Q: The target is a HEPN domain-containing protein from an unclassified Candidatus Bathyarchaeota archaeon: MIGCVVLAGVREHLKSAGEFFEAGVEHYDKGRRSGSSMLMREGCEKVFHAYTEAVSALVQKKGFPEPGSHAERRRALDKLRERKLAKIGDEAFLYLHSYAYYGGEIFPEVDKCLKDVDEAIRYVNRKIGKTP

The starting binder is a nanobody: QVQLVESGGGLVQPGGSLRLSCAASGSISDLDFVGWYRQAPGEQRESVASMLDSSVTIYADSVKGRFTISRDNAKNTVALQMNSLKPEDTAVYYCHAQRESRGKTTQYWGQGTQVTVSS

Folding the sequences together gives this model.
């Protein structure tokens, strides 16, 4: 039975998602208070990775290969009919990853993205936690 | 490896039009994000128009309704049609792209093309 190895990988992804999310929000908030664009951008990127880790956990639990790109994550989520997660992913990739981290531009939509990624992680934990 | 080369910049009168083109050395269909940024002297670089995948486009409020981003996969180019140009649009315009692979993102920037809107 290969379930133990898969479950360990899934649990590692979930743990990383939580760690990235906490660190990301902390950096973002500290950057906003201190006026540091670099800290805010780093926080955005960490929250984006929290999202990708949560999606990796779900996708692997469902027997799909771990996605290595935005396109692969979107396709896997579409096959799983996870439309809300996919929409959150498009917004997180755009506002947290592309604009904020790489483009240096922090839009007001970032605040909603942070809340939506938190919701996404909680949703994935509940979905995975229903099975041992 | 992707290289981006912009063309189509120049001097134009207010109210005029220009079409910027960005030629890519690699396939643009493999890019997760493509867009145009601009930077005026003394200003921070700002996004102008972006395209995520093939279906999501975003425009800066200051250019909405005047600028249109498009991609042509067959010609391997990204274009920015700029209509109703204003002096405030004067800037160096940069083509930008991102590709995520194996959990790592690579970004590409062109060298820039000058757009000057002046009487």
């Amino acid at each position: 039975m290969i379930g133990c190895v898969v479950l360990a990988g899934v649990r590692e992804h979930l743990k990383s998602a939580g760690e990235f999310f906490e660190a990301g929000v902390e950096h973002y908030d500290k950057g906003r208070r201190s006026g540091s664009s670099m800290l805010m951008r780093e926080g955005c990127e960490k929250v984006f990775h929290a999202y990708t880790e949560a999606v990796s956990a779900l996708v692997q639990k469902k027997g799909f290969p771990e996605p290595g790109s935005h396109a692969e994550r979107r396709r896997a989520l579409d096959k799983l009919r996870e439309r809300k997660l996919a929409k959150i992913g498009d917004e997180a990739f755009l506002y947290l990853h592309s604009y904020a981290y790489y483009g240096g531009e922090i839009f007001p939509e970032v605040d909603k993205c942070l809340k939506d990624v938190d919701e996404a992680i909680r949703y994935v934990n509940r979905k995975i936690g229903k099975t041992p | 490896q992707v290289q981006l080369v912009e063309s189509g910049g120049g001097l134009v009168q207010p109210g005029g039009s220009l079409r910027l083109s960005c030629a890519a050395s690699g396939s643009i269909s493999d890019l997760d994000f493509v867009g145009w940024y601009r930077q005026a002297p003394g200003e921070q670089r700002e996004s102008v128009a972006s395209m995520l995948d093939s279906s999501v486009t975003i425009y800066a409020d200051s250019v909405k309704g005047r600028f249109t981003i498009s991609r042509d996969n067959a010609k391997n180019t990204v274009a920015l049609q700029m209509n109703s140009l204003k002096p405030e649009d004067t800037a160096v315009y940069y083509c930008h792209a991102q590709r995520e692979s194996r959990g790592k993102t690579t970004q590409y920037w062109g060298q820039g093309t000058q757009v000057t809107v002046s009487s």

Where do they meet?

A: Mainly along the target's helical stretch from D90 to G103, which displays F93, L94, H97, S98, Y99 and Y102. All structures and binding outcomes here are computed, not measured. Numbering runs sequentially along each chain. Substitutions are always in the binder, and the residues they touch are the target's.

Q: In the binder, L52 of CDR2 rests against D90 and F93, while E100 of CDR3 touches S69, hydrogen-bonds to H70's backbone and pairs with R73. What does L52K+E100H do?

A: It brings a large predicted loss, with no reliable pose. Losing either a nonpolar contact or a salt bridge could be responsible.

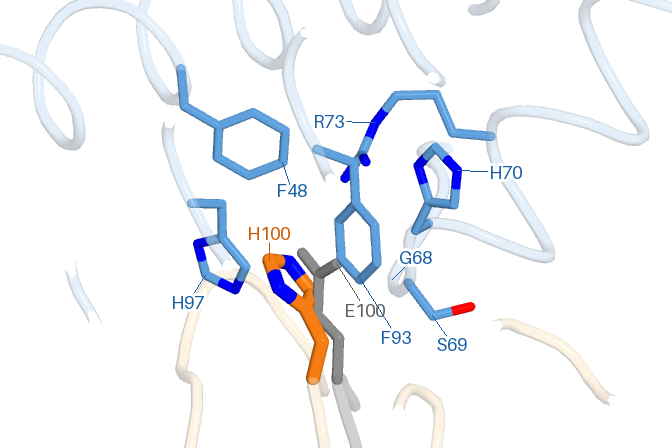
E100H near target H70 and R73, with the old side chain gray, the new one orange and target residues blue. Only one of the repeated predictions is pictured each time, with dashes for its possible hydrogen bonds; a bond that most other predictions lack is treated as absent in the text.

Q: And L52T alone, at that contact with D90 and F93?

A: A predicted loss, again without a dependable pose. Threonine may be too short and polar to replace leucine beside the aromatic ring.

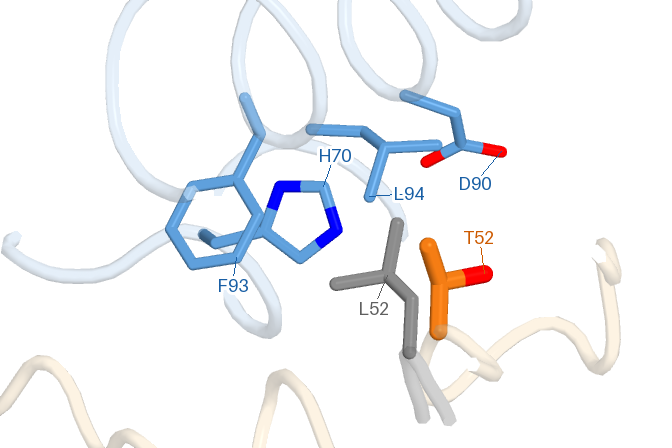
L52T beside target D90 and F93.

Q: The binder's Q98, in CDR3, hydrogen-bonds to S98 and touches Y102. What about L52I+Q98R?

A: The predicted loss is large and the placement uncertain. Isoleucine's branching or arginine's charge may fit poorly, but their effects cannot be separated.

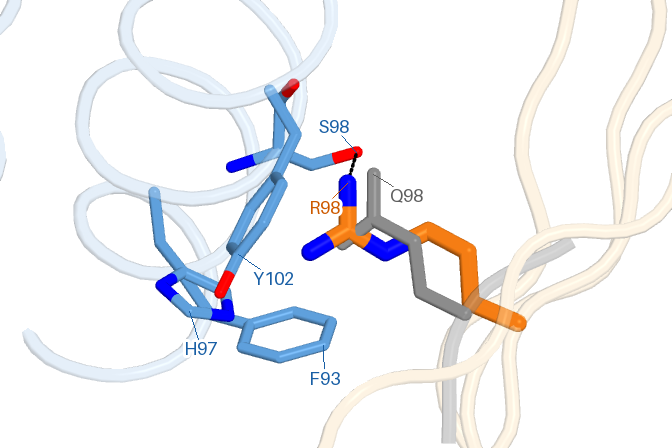
Q98R near target H97, S98 and Y102.

Q: The binder's S50, in CDR2, hydrogen-bonds to Y99, and its R102, in CDR3, bonds backbone to backbone with G68. How does S50D+R102K fare?

A: No convincing pose emerges, and the predicted loss is large. Lysine could keep a backbone bond, so the new charge beside Y99 is the likelier cause.

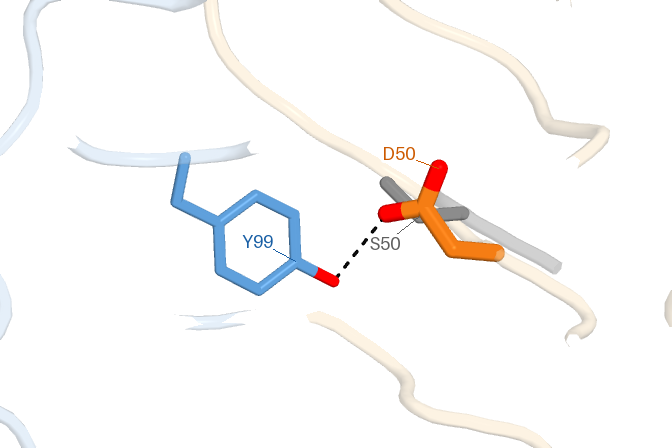
S50D beside target Y99.

Q: S50R+E100D changes the partners of Y99 and R73 together. What follows?

A: Another large predicted loss, with no trustworthy pose. Position 50 may dislike either charge, though the shorter aspartate might also miss R73. The starting nanobody remains the working design.

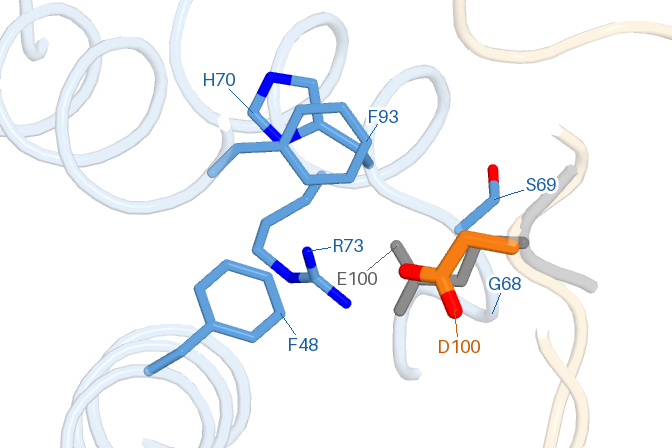
E100D near target H70 and R73.

Q: The binder's F33, in CDR1, lies against L94, S98 and Y99. What if it changes along with Q98, the partner of S98 and Y102, in F33I+Q98F?

A: A predicted gain makes this the working design. The pose shifts: I33 meets F93 and L94, F98 covers S98, Y99 and G103, and the binder's E100 leaves S69 and H70. Nonpolar packing along the helix seems to outweigh the lost hydrogen bonds.

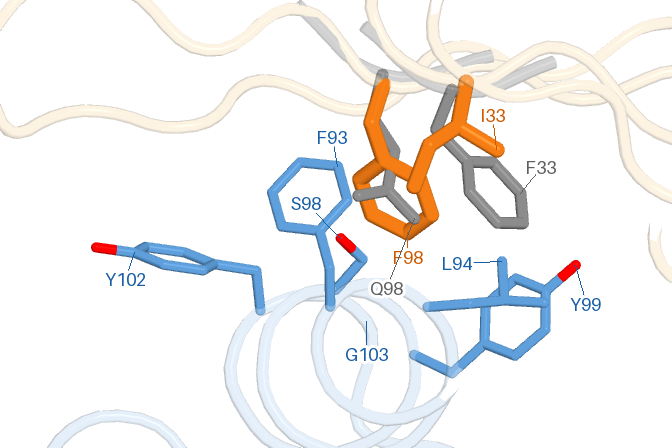
Q98F and F33I near target F93, L94, S98 and Y99, with the old binder laid onto the new pose.

Q: The binder's E100 now only grazes F93 and H97, and its T105, also in CDR3, touches Y102. What comes of E100D+T105V?

A: The pair is carried forward with a predicted gain. D100 hydrogen-bonds to H97, V105 stays against Y102, and the binder's R102 forms a salt bridge with E72. The shorter acid may suit the shifted pose, or valine the aromatic ring.

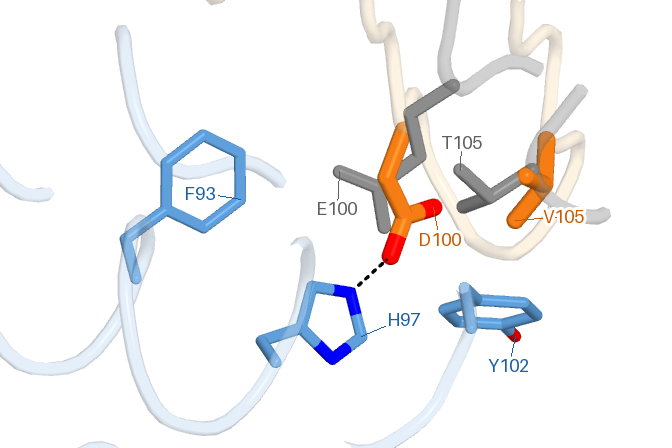
E100D and T105V near target F93, H97 and Y102.

Q: The binder's I33 touches F93 and L94, and its I58, in CDR2, touches D90, E91 and L94. What happens with I33F+I58L?

A: A large predicted loss. L58 keeps the same partners, but the pose moves, and both position 33 and the binder's D32 lose F93. The bulkier ring may displace CDR1, although leucine could contribute.

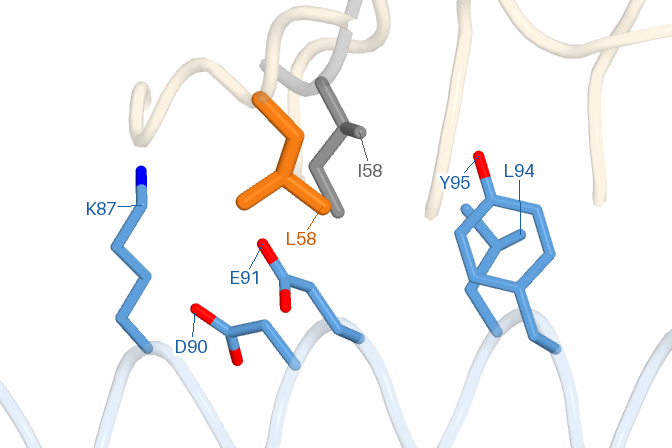
I58L near target D90, E91 and L94.

Q: The binder's V56, in CDR2, hardly reaches R74 and D90, while its H96, in CDR3, hydrogen-bonds to S98 and touches Y99. And V56A+H96V?

A: This yields a predicted gain and becomes the working design. A56 stays peripheral, V96 keeps Y99, and the backbone of the binder's G103 bonds to H97 and Y102. A smaller residue at 96 may let CDR3 settle better, but neither substitution is isolated.

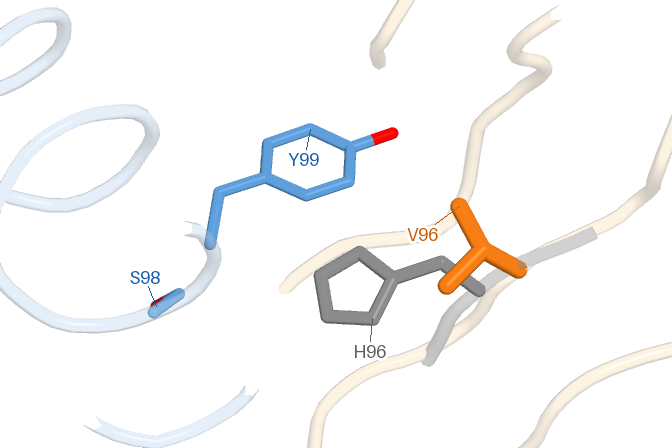
H96V beside target S98 and Y99.

Q: In CDR3, F98 contacts S98 and Y99, while Q107 touches Y102 and G103 and bonds to the former's backbone. What does F98M+Q107L change?

A: Predicted binding is essentially level, so the working design stays. M98 keeps Y99, and L107 spreads over Y99, Y102 and G103. Added nonpolar contact may offset the lost hydrogen bond.

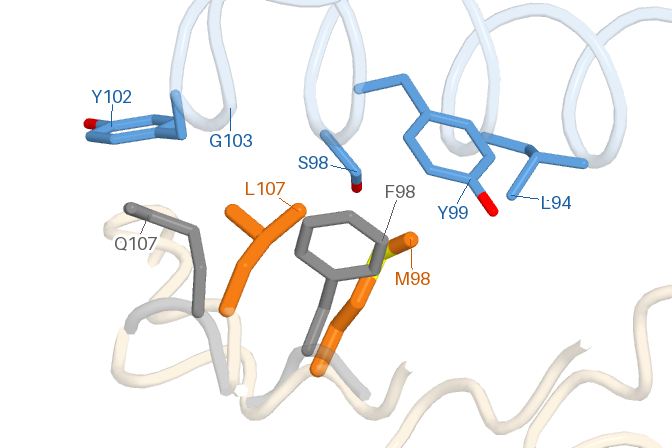
Q107L and F98M near target S98, Y99, Y102 and G103.

Q: The binder's V96 and F98 both touch Y99, and F98 also meets S98. What about V96H+F98Q?

A: Restoring these starting residues causes a large predicted loss. H96 still touches Y99, but Q98 leaves it and hydrogen-bonds to S98, while the binder's D100 loses F93 and H97. This patch appears to prefer nonpolar side chains.

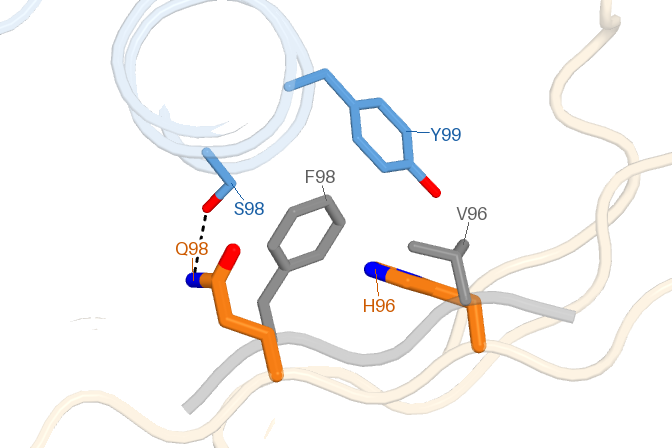
F98Q and V96H beside target S98 and Y99.

Q: By now the binder's S50 touches only L94. How does S50Y do?

A: It gives a predicted gain and joins the working design. Y50 lies against L94 and Y99 and hydrogen-bonds to the latter, while the binder's framework S47 bonds to Y95. Tyrosine probably fills space that serine leaves empty, with a hydroxyl that reaches a partner.

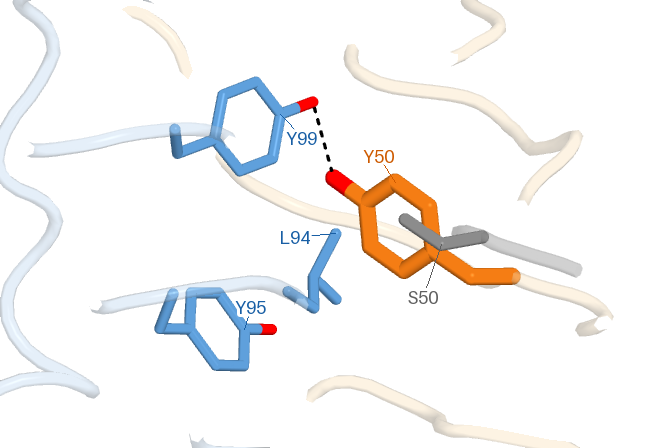
S50Y among target L94, Y95 and Y99.

Q: Y50I+D53L replaces that partner of L94 and Y99, plus a CDR2 residue that just brushes A71. What is the result?

A: The predicted loss is large, and no pose is credible. Isoleucine lacks tyrosine's reach and hydroxyl, and leucine at 53 may add an exposed greasy group.

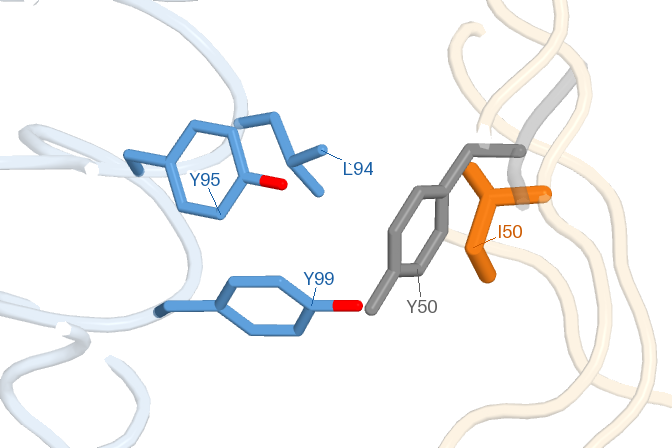
Y50I among target L94, Y95 and Y99.

Q: The binder's K104, in CDR3, leans on Y102. What about changing it along with Y50, which bonds to Y99, in Y50F+K104V?

A: A predicted loss. F50 still touches L94 and Y99, and V104 still touches Y102, but the hydrogen bond to Y99 is gone. That suggests the hydroxyl matters, though K104V may share the cost.

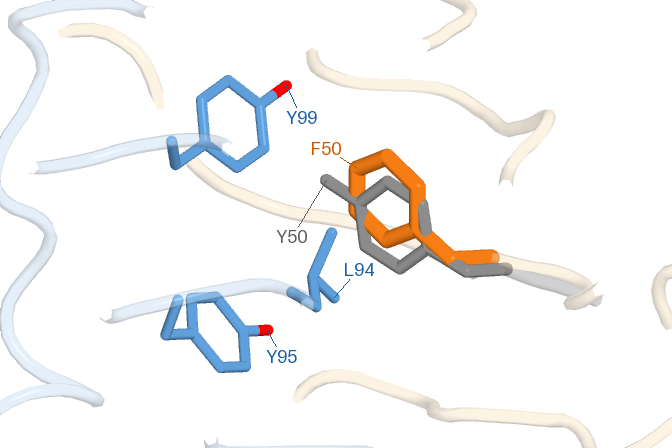
Y50F among target L94, Y95 and Y99.

Q: The binder's A56 scarcely contacts R74 and D90. What does A56Y bring?

A: The substitution carries a predicted loss, even though Y56 lies against R74 and hydrogen-bonds to D78. The contacts do not explain this outcome.

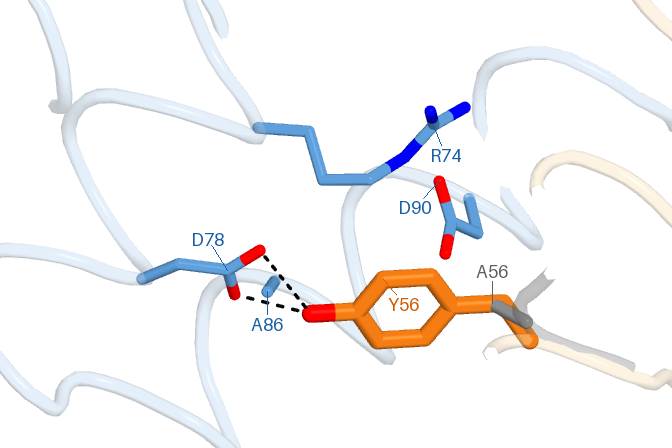
A56Y near target R74, D78 and D90.

Q: Which design comes out best overall?

A: The one carrying F33I+S50Y+V56A+H96V+Q98F+E100D+T105V, with a large predicted gain over the start and a confidently modelled interface: QVQLVESGGGLVQPGGSLRLSCAASGSISDLDIVGWYRQAPGEQRESVAYMLDSSATIYADSVKGRFTISRDNAKNTVALQMNSLKPEDTAVYYCVAFRDSRGKVTQYWGQGTQVTVSS

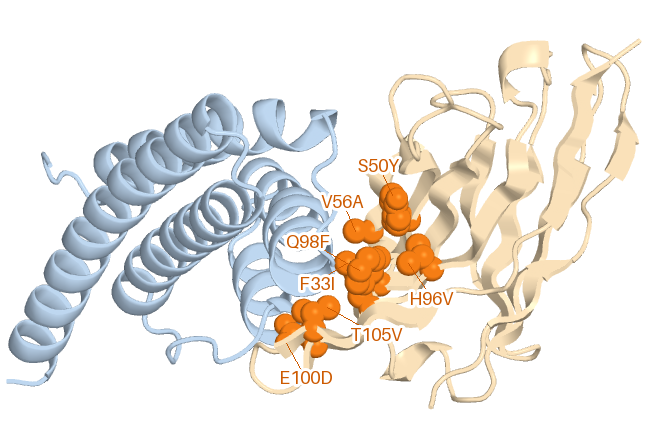
The whole final complex, with the target pale blue, the binder pale orange and side chains that differ from the start as orange spheres.

Q: What does this target want from a binder?

A: The predictions favor nonpolar cover for its F93, L94, Y99 and Y102. In the binder, that means isoleucine at 33 and 58, valine at 96 and 105, and phenylalanine or perhaps methionine at 98, though these preferences come from paired substitutions. The clearest single predicted gain is tyrosine at binder position 50, which both covers and hydrogen-bonds to the target's Y99. The favored design also keeps its own L52 against D90, D100 against F93, and a CDR3 backbone bonded to H97 and Y102.

The predictions argue against threonine at binder position 52 and tyrosine at 56, and less directly against charge at 50, phenylalanine at 33 and polar residues at 96 and 98.